A phenylalanine on a helix of SigI, an RNA polymerase sigma factor from Bacillota, is the landmark of the target site explored here with an 81-residue minibinder. Nothing has been measured: all structures and effects on binding are computed.

Target: MKNYQSLNERVIDIKNNNQEVSRLIEEYKPFIASTVENHLGRYVEYGVDDELSIAMIAFHEAIKKYDITKGNFLSFARVTVKRRLIDYYRKEQRKSSRVVHAEPIQQQDDESIDIFAAESVKEYTEAQISQWRRLEIQEIKKELELWGISFSDVAKSSPKQEGTKQTYLKAIDFIVNNPEILDIVKQRKYLPIGKITSALKISRKSIERGRNYIVAAVLILSGDYQFINEYIKWR

Starting binder: MKMTPEERKKYEKFVEAMELALDEILLIWFANPNNKELLLRLYRKLMKVLEDFMRENGLEDDPELNELREQIEENMRDVGK

In silico complex, binder last:
């Protein structure tokens, strides 16, 4: 049995191992670059832009300071990077008589910064954003392969009727919010239909029909699929 | 027919991009199963990109690209159901 380690768990396990920390940072360079570009509203390049050096330092600090009370690691890291970029431009604004992009950051709320980030994502070549998205897609694909489920299987099992979708969402919510059941799903690669149908008064046939959809949703919601979860509106 | 190293790299990057796009459309389908118009529009756009690449590079008979075409066609039929 393969034991997949979540990113949150990996960060906790490696924070005192400099080699593993460096490896994680290298793996997540596309995420770091995307975070900076979203903040600045322009493209940046490793080895060229100082902001990426600042962001890598911030990401390293996020690894060192992370614990379970901070929630999802990538969300914590994004905030940490954003704060360090804001501080950087606040310092640059004090040092410089010329104003470029730092003025809006220092004197305006985070809402203005978020607007620039959204436009940068739309205008940027897909290389950096696609790489982060690709990493998450590859991980969920591997996880589903352990169940014998392809993305095509999941898409074909997707509910077409709102009533059916709500039935599946009830099952998904029950599993995700029930640690005993979630542990069976994640560790044994088994959907305990009997426990679900007994608890929710849902027919076995309904759960069996939606098995691939329900399993995929549970794995995505309970895993380290930050990009996929932000992209997909579940409810 | 023999590809240059540059043509080989271009082909491999194109296939990789197509496979990623297919996975992304399947995730959009997963999240929006009732939006058939969006899904069919995305697949038609992807098919046009594939067909244009095949025509521009003389690859109309390429087995891997035709397998991608067949996959797109099958997915479009399944969305229509």
């Amino acid at each position: 049995m393969k034991n997949y380690q979540s990113l949150n768990e990996r960060v906790i396990d490696i924070k005192n191992n400099n080699q593993e920390v460096s490896r994680l940072i290298e793996e997540y360079k596309p995420f770091i670059a995307s975070t900076v570009e979203n903040h600045l509203g322009r493209y940046v390049e490793y080895g060229v832009d100082d902001e990426l050096s600042i962001a890598m330092i911030a990401f390293h600090e996020a690894i060192k300071k992370y614990d379970i009370t901070k929630g999802n690691f990538l969300s914590f890291a994004r905030v940490t990077v954003k704060r360090r970029l804001i501080d950087y431009y606040r310092k640059e604004q004090r040092k410089s008589s010329r104003v470029v992009h730092a003025e809006p950051i220092q004197q305006q709320d985070d809402e203005s910064i978020d607007i620039f980030a959204a436009e940068s994502v739309k205008e940027y070549t897909e290389a950096q954003i696609s790489q982060w998205r690709r990493l998450e897609i590859q991980e969920i694909k591997k996880e589903l392969e352990l169940w014998g489920i392809s993305f095509s299987d999941v898409a074909k099992s997707s509910p077409k009727q709102e009533g059916t979708k709500q039935t599946y969402l009830k099952a998904i919510d029950f599993i995700v919010n029930n640690p005993e059941i979630l542990d069976i799903v994640k560790q044994r690669k088994y959907l305990p239909i009997g426990k679900i149908t007994s608890a929710l008064k849902i027919s076995r046939k309904s759960i069996e029909r939606g098995r691939n959809y329900i399993v995929a949703a549970v794995l995505i919601l309970s895993g380290d699929y930050q990009f996929i979860n932000e992209y997909i509106k579940w409810r | 027919m023999k590809m240059t190293p540059e043509e080989r790299k271009k082909y491999e990057k194109f296939v990789e991009a197509m496979e990623l796009a297919l996975d992304e459309i399947l995730l959009i389908w997963f999240a929006n199963p009732n939006n058939k118009e969006l899904l069919l529009r995305l697949y038609r756009k992807l098919m046009k990109v594939l067909e244009d690449f095949m025509r521009e590079n003389g690859l109309e008979d390429d087995p891997e690209l035709n397998e991608l075409r067949e996959q797109i066609e099958e997915n479009m039929r399944d969305v229509g159901k």

Each round edits the working design, the best binder so far, and is compared with it.

## Round 1: Ala31 and Asn34

Q: What do Ala31Gly, in the first helix, and Asn34Met, in the following loop, do together?

A: They are predicted to improve binding, and both are kept. The starting binder cannot be placed reliably on the target. Now Met34 lies against target Lys160, Gln161 and Glu162, plausibly using their side-chain carbons as a nonpolar surface, while Gly31 grazes target Ile232 and Lys233. This round alone cannot apportion the credit.

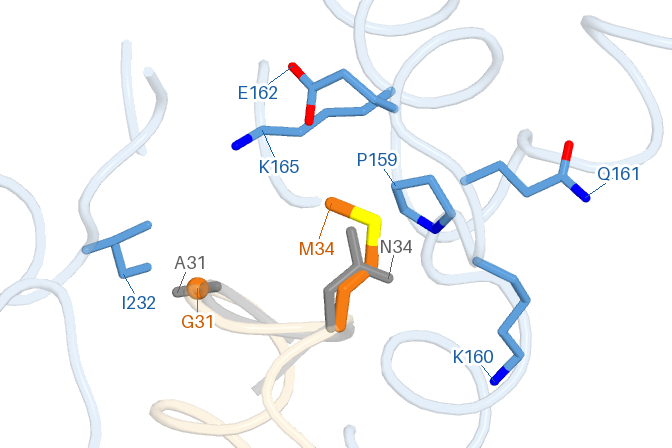
Asn34Met and Ala31Gly near target Lys160, Gln161, Glu162 and Ile232, with the old binder overlaid on the new pose (old side chains gray, new orange, target blue). Each close-up shows one of several predicted models, with close polar atoms joined by dashes; the discussion ignores those that don't recur across predictions.

## Round 2: Lys10

Q: How does Lys10Val, in the first helix, fare?

A: It is predicted to be neutral, so Lys10 stays. The lysine only brushes target Tyr124, and valine finds no lasting partner, so little seems to be at stake. Elsewhere, binder Lys45 gains contact with target Asp114.

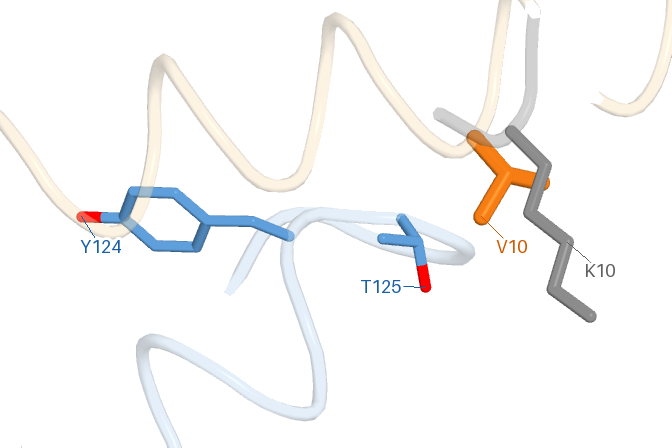
Lys10Val with target Tyr124 and Thr125.

## Round 3: Pro33

Q: What follows from Pro33Ile in the loop?

A: The edit is predicted to impair binding and is dropped. Proline rests on target Ser158 and Pro159; with isoleucine, the binder's placement becomes uncertain. Proline's ring restricts the backbone and may hold the loop in a shape that fits.

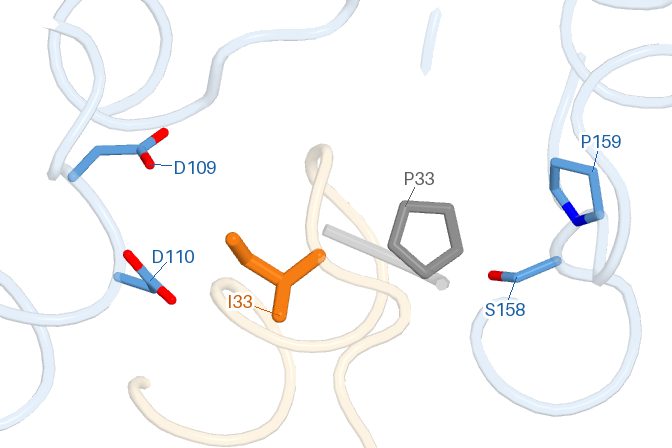
Pro33Ile with target Ser158 and Pro159.

## Round 4: Gly31

Q: What happens when Gly31Ala restores the original residue?

A: Predicted binding is about the same, and Gly31 remains. Alanine's methyl group settles against target Ile232, which glycine only skims. Since either residue serves, the gain in round 1 probably comes from Met34.

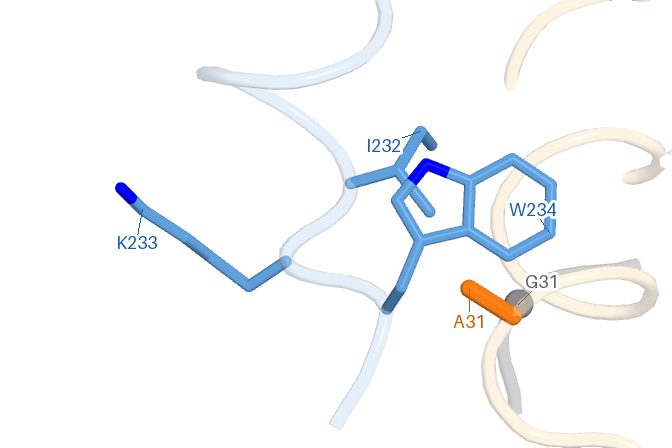
Gly31Ala with target Ile232, Lys233 and Trp234.

## Round 5: Lys10

Q: What is the effect of Lys10Arg, which keeps the positive charge?

A: The prediction is neutral, and the edit is set aside. The binder shifts, and arginine loses lysine's faint contact with target Tyr124. As with valine, the position appears to matter little.

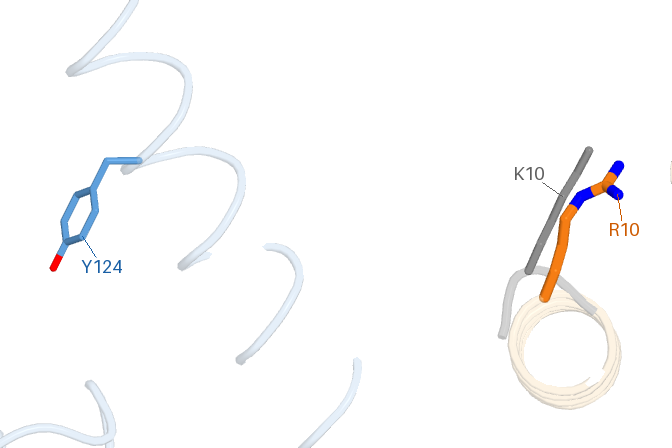
Lys10Arg with target Tyr124.

## Round 6: Leu27

Q: How does the first helix take Leu27Phe?

A: The edit is predicted to be neutral, so Leu27 stays. Leucine meets target Ile137 and Phe151. In a shifted pose, phenylalanine keeps Ile137, loses Phe151 and reaches target Ile220, Ile228, Tyr231 and Ile232. Touching more hydrophobic residues need not mean a better fit.

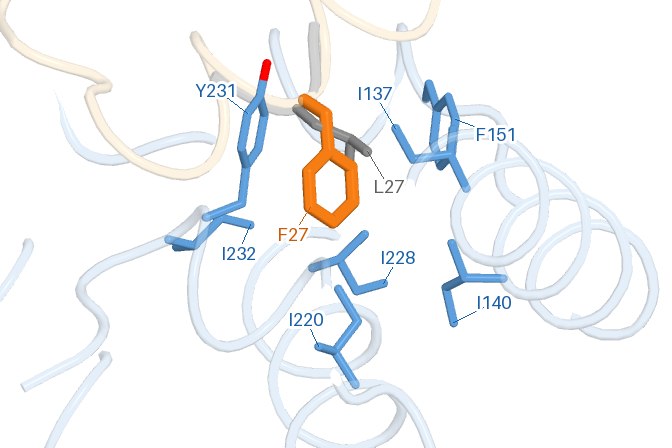
Leu27Phe among target Ile137, Phe151, Ile220, Ile228, Tyr231 and Ile232.

## Round 7: Glu24 and Leu27

Q: What comes of pairing Glu24Val with Leu27Gln in the first helix?

A: The pair is predicted to be strongly deleterious and is discarded. Glu24 forms a salt bridge with target Arg133, and both original residues touch target Ile137; after editing, no dependable pose remains. Losing the charge pair or putting a polar amide against hydrophobic residues could each be responsible.

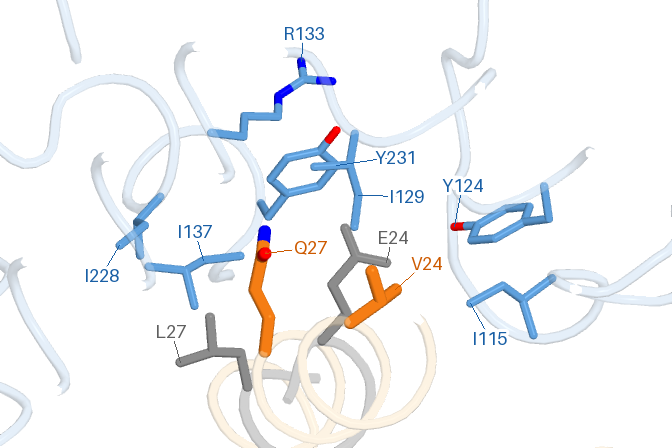
Glu24Val and Leu27Gln with target Arg133, Ile137, Ile228 and Tyr231.

## Round 8: Pro33

Q: What does Pro33Tyr do in the loop?

A: It is predicted to impair binding, so proline is retained. The contact with target Ser158 and Pro159 gives way to an ill-defined complex. Both a branched and an aromatic replacement fall short, suggesting that proline's compact, rigid shape matters.

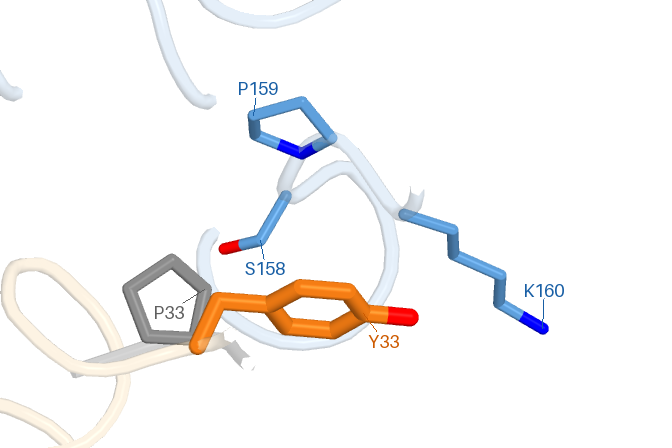
Pro33Tyr with target Ser158, Pro159 and Lys160.

## Round 9: Met18 and Glu24

Q: How do Met18Ile and Glu24Pro, both in the first helix, fare?

A: Together they are predicted to be deleterious, and neither is kept. Beforehand, Met18 grazes target Val121 and Glu24 pairs with target Arg133; afterwards, the binder's position is unclear. Proline within a helix removes a backbone hydrogen bond, making it the likelier cause, though it is not tested alone.

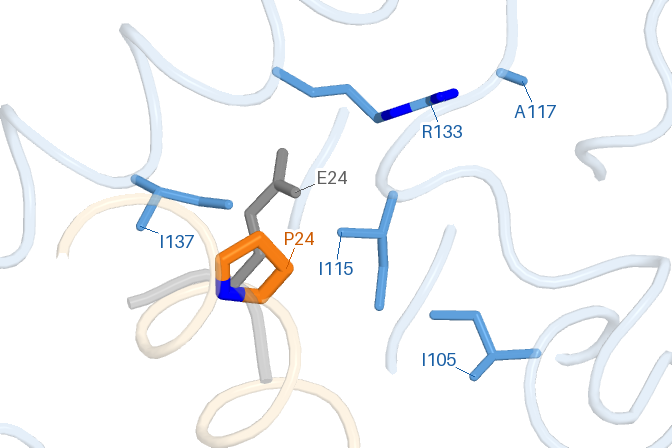
Glu24Pro with target Arg133 and Ile137.

## Round 10: Glu37 and Val49

Q: What do Glu37Asp and Val49Leu do in the second helix?

A: They leave predicted binding about level, and the working design stands. Neither acid at position 37 engages the target steadily. Val49 sits against target Val121, a seemingly dispensable contact that leucine loses as the binder moves.

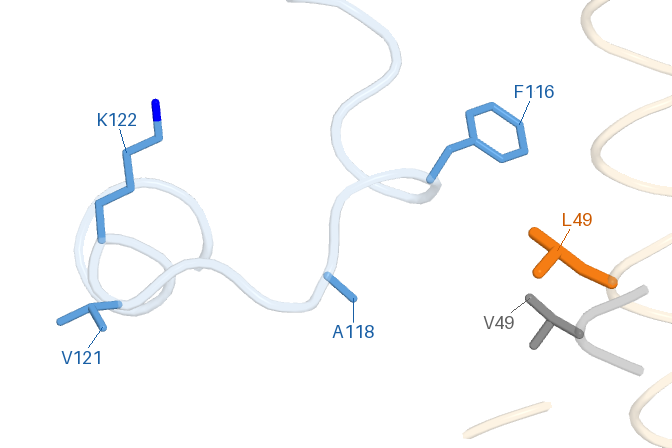
Val49Leu with target Phe116, Ala118, Val121 and Lys122.

## Round 11: Leu42

Q: What follows from Leu42Thr in the second helix?

A: It is predicted to be beneficial and joins the working design. Leucine lightly touches target Asp114, whereas the smaller, polar threonine has no consistent target partner. The pose shifts, but these contacts do not explain the gain.

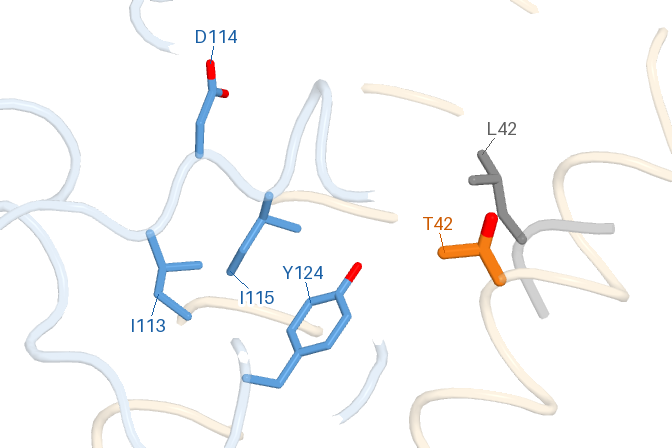
Leu42Thr with target Ile113, Asp114, Ile115 and Tyr124.

## Round 12: Ala21

Q: What is the effect of Ala21Leu in the first helix?

A: It is predicted to impair binding greatly, so Ala21 stays. Alanine makes no lasting target contact, yet with leucine the binder cannot be placed reliably. Contacts offer no explanation; the extra bulk might disturb the binder's own packing.

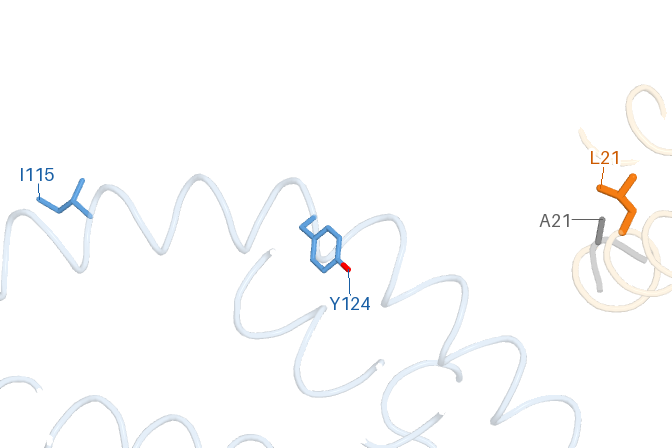
Ala21Leu with target Ile115 and Tyr124.

## Round 13: Glu16

Q: What happens when Glu16Asp shortens an acid in the first helix?

A: The predicted effect is neutral, and Glu16 remains. Its salt bridge with target Arg134 dwindles to a glancing contact, and binder Glu24 leaves target Ile137 as the pose shifts. This bridge appears to contribute little.

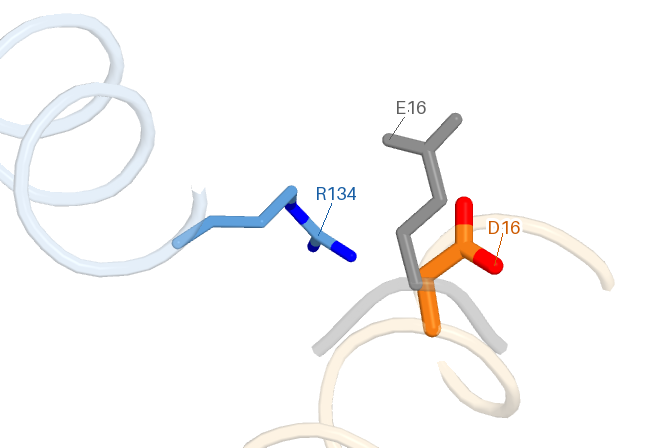
Glu16Asp with target Arg134.

## Round 14: Leu26

Q: How does the first helix take Leu26Tyr?

A: The edit is predicted to improve binding greatly and is carried forward. Leucine contacts only target Phe151, while tyrosine also covers target Ser152 and Ala155. Its broad ring probably suits a surface where small side chains lie beside an aromatic one. The binder also resettles, its Leu27 gaining target Tyr231 and its Glu24 losing target Ile137.

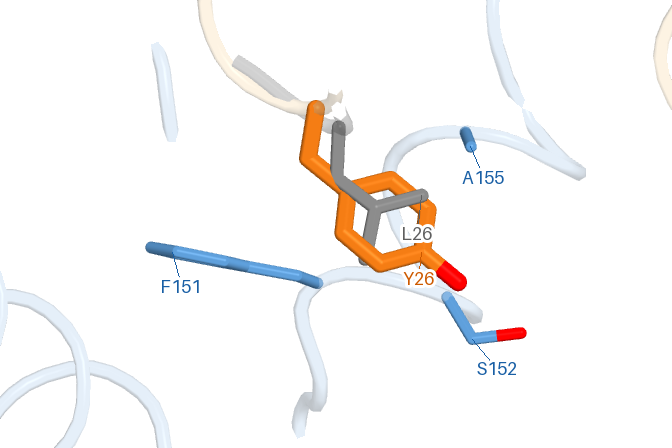
Leu26Tyr with target Phe151, Ser152 and Ala155.

## Round 15: Trp29 and Met34

Q: What comes of Trp29Val in the first helix with Met34Tyr in the loop?

A: The combination is predicted to be strongly deleterious and is dropped. Valine still touches target Ala155. Tyrosine keeps methionine's contacts with target Lys160, Gln161, Glu162 and Lys165, adding a hydrogen bond to Glu162. In the shifted pose, binder Glu24 gains a salt bridge with target Arg134, and the binder's Gly31 backbone hydrogen-bonds to target Lys165. These contacts do not account for the loss. Tryptophan's size or methionine's flexibility may matter, but neither edit is isolated.

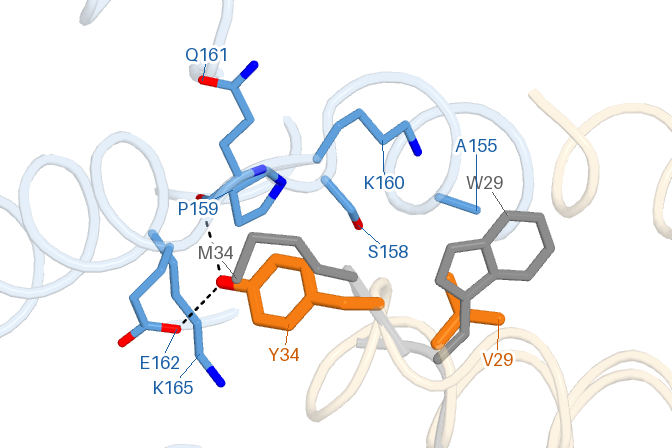
Trp29Val and Met34Tyr with target Ala155, Lys160, Gln161, Glu162 and Lys165.

## Round 16: Leu27

Q: What does Leu27Tyr do in the first helix?

A: It is predicted to impair binding severely, and leucine stays. Leu27 now nestles among target Ile137, Phe151, Ile228, Tyr231 and Ile232. Tyrosine trades Tyr231 for target Ile140 and Ile220, while the binder shifts and its Glu24 regains Ile137. Since phenylalanine is tolerated, burying the polar hydroxyl is a plausible cost, although that comparison comes from an earlier working design.

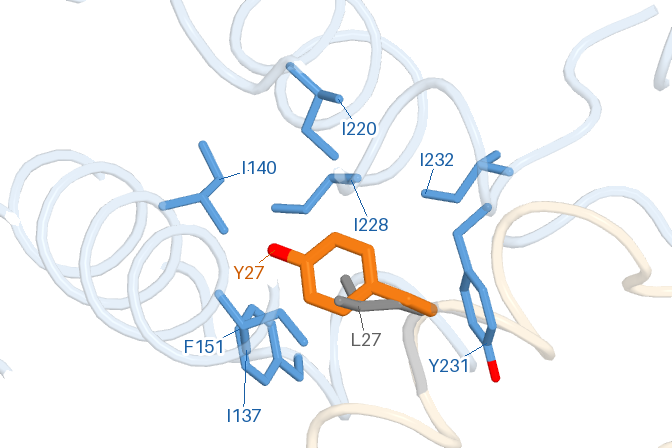
Leu27Tyr among target Ile137, Ile140, Phe151, Ile220, Ile228 and Ile232, with the old binder overlaid on the new pose.

## What the target wants

The best design comes from round 14. It carries Leu26Tyr, Ala31Gly, Asn34Met and Leu42Thr, has a confidently modelled interface, and is predicted to bind far better than the start.

Final binder: MKMTPEERKKYEKFVEAMELALDEIYLIWFGNPMNKELLLRTYRKLMKVLEDFMRENGLEDDPELNELREQIEENMRDVGK

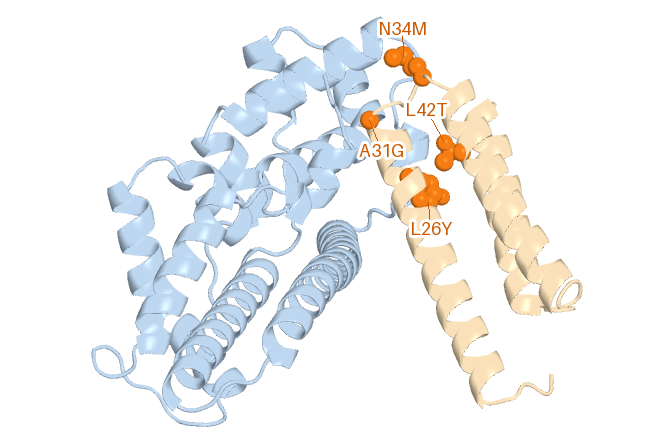
The final complex, with the target pale blue, the binder pale orange and side chains that differ from the start as orange spheres.

The predictions favor a helix presenting a hydrophobic face around target Phe151. That means tyrosine at binder position 26 and a nonpolar residue such as leucine at 27, facing the target's isoleucines. Binder Phe30, never edited, also meets target Phe151, Val154, Ala155, Ile232 and Trp234, with a backbone hydrogen bond to target Tyr213. Alongside, binder Leu20, Ile28 and Trp29 rest on target Arg134, Tyr231 and Ala155 respectively, and binder Asp23 forms a salt bridge with target Lys141.

In the binder's loop, the predictions favor rigid Pro33 against target Pro159 and flexible Met34 along target Lys160 to Glu162. They also prefer threonine to leucine at binder position 42, for unclear reasons. They argue against polar groups at 27, bulk at 21 and replacing Pro33. With less certainty, because the edits come in pairs, they also discourage giving up Glu24, Trp29 or Met34.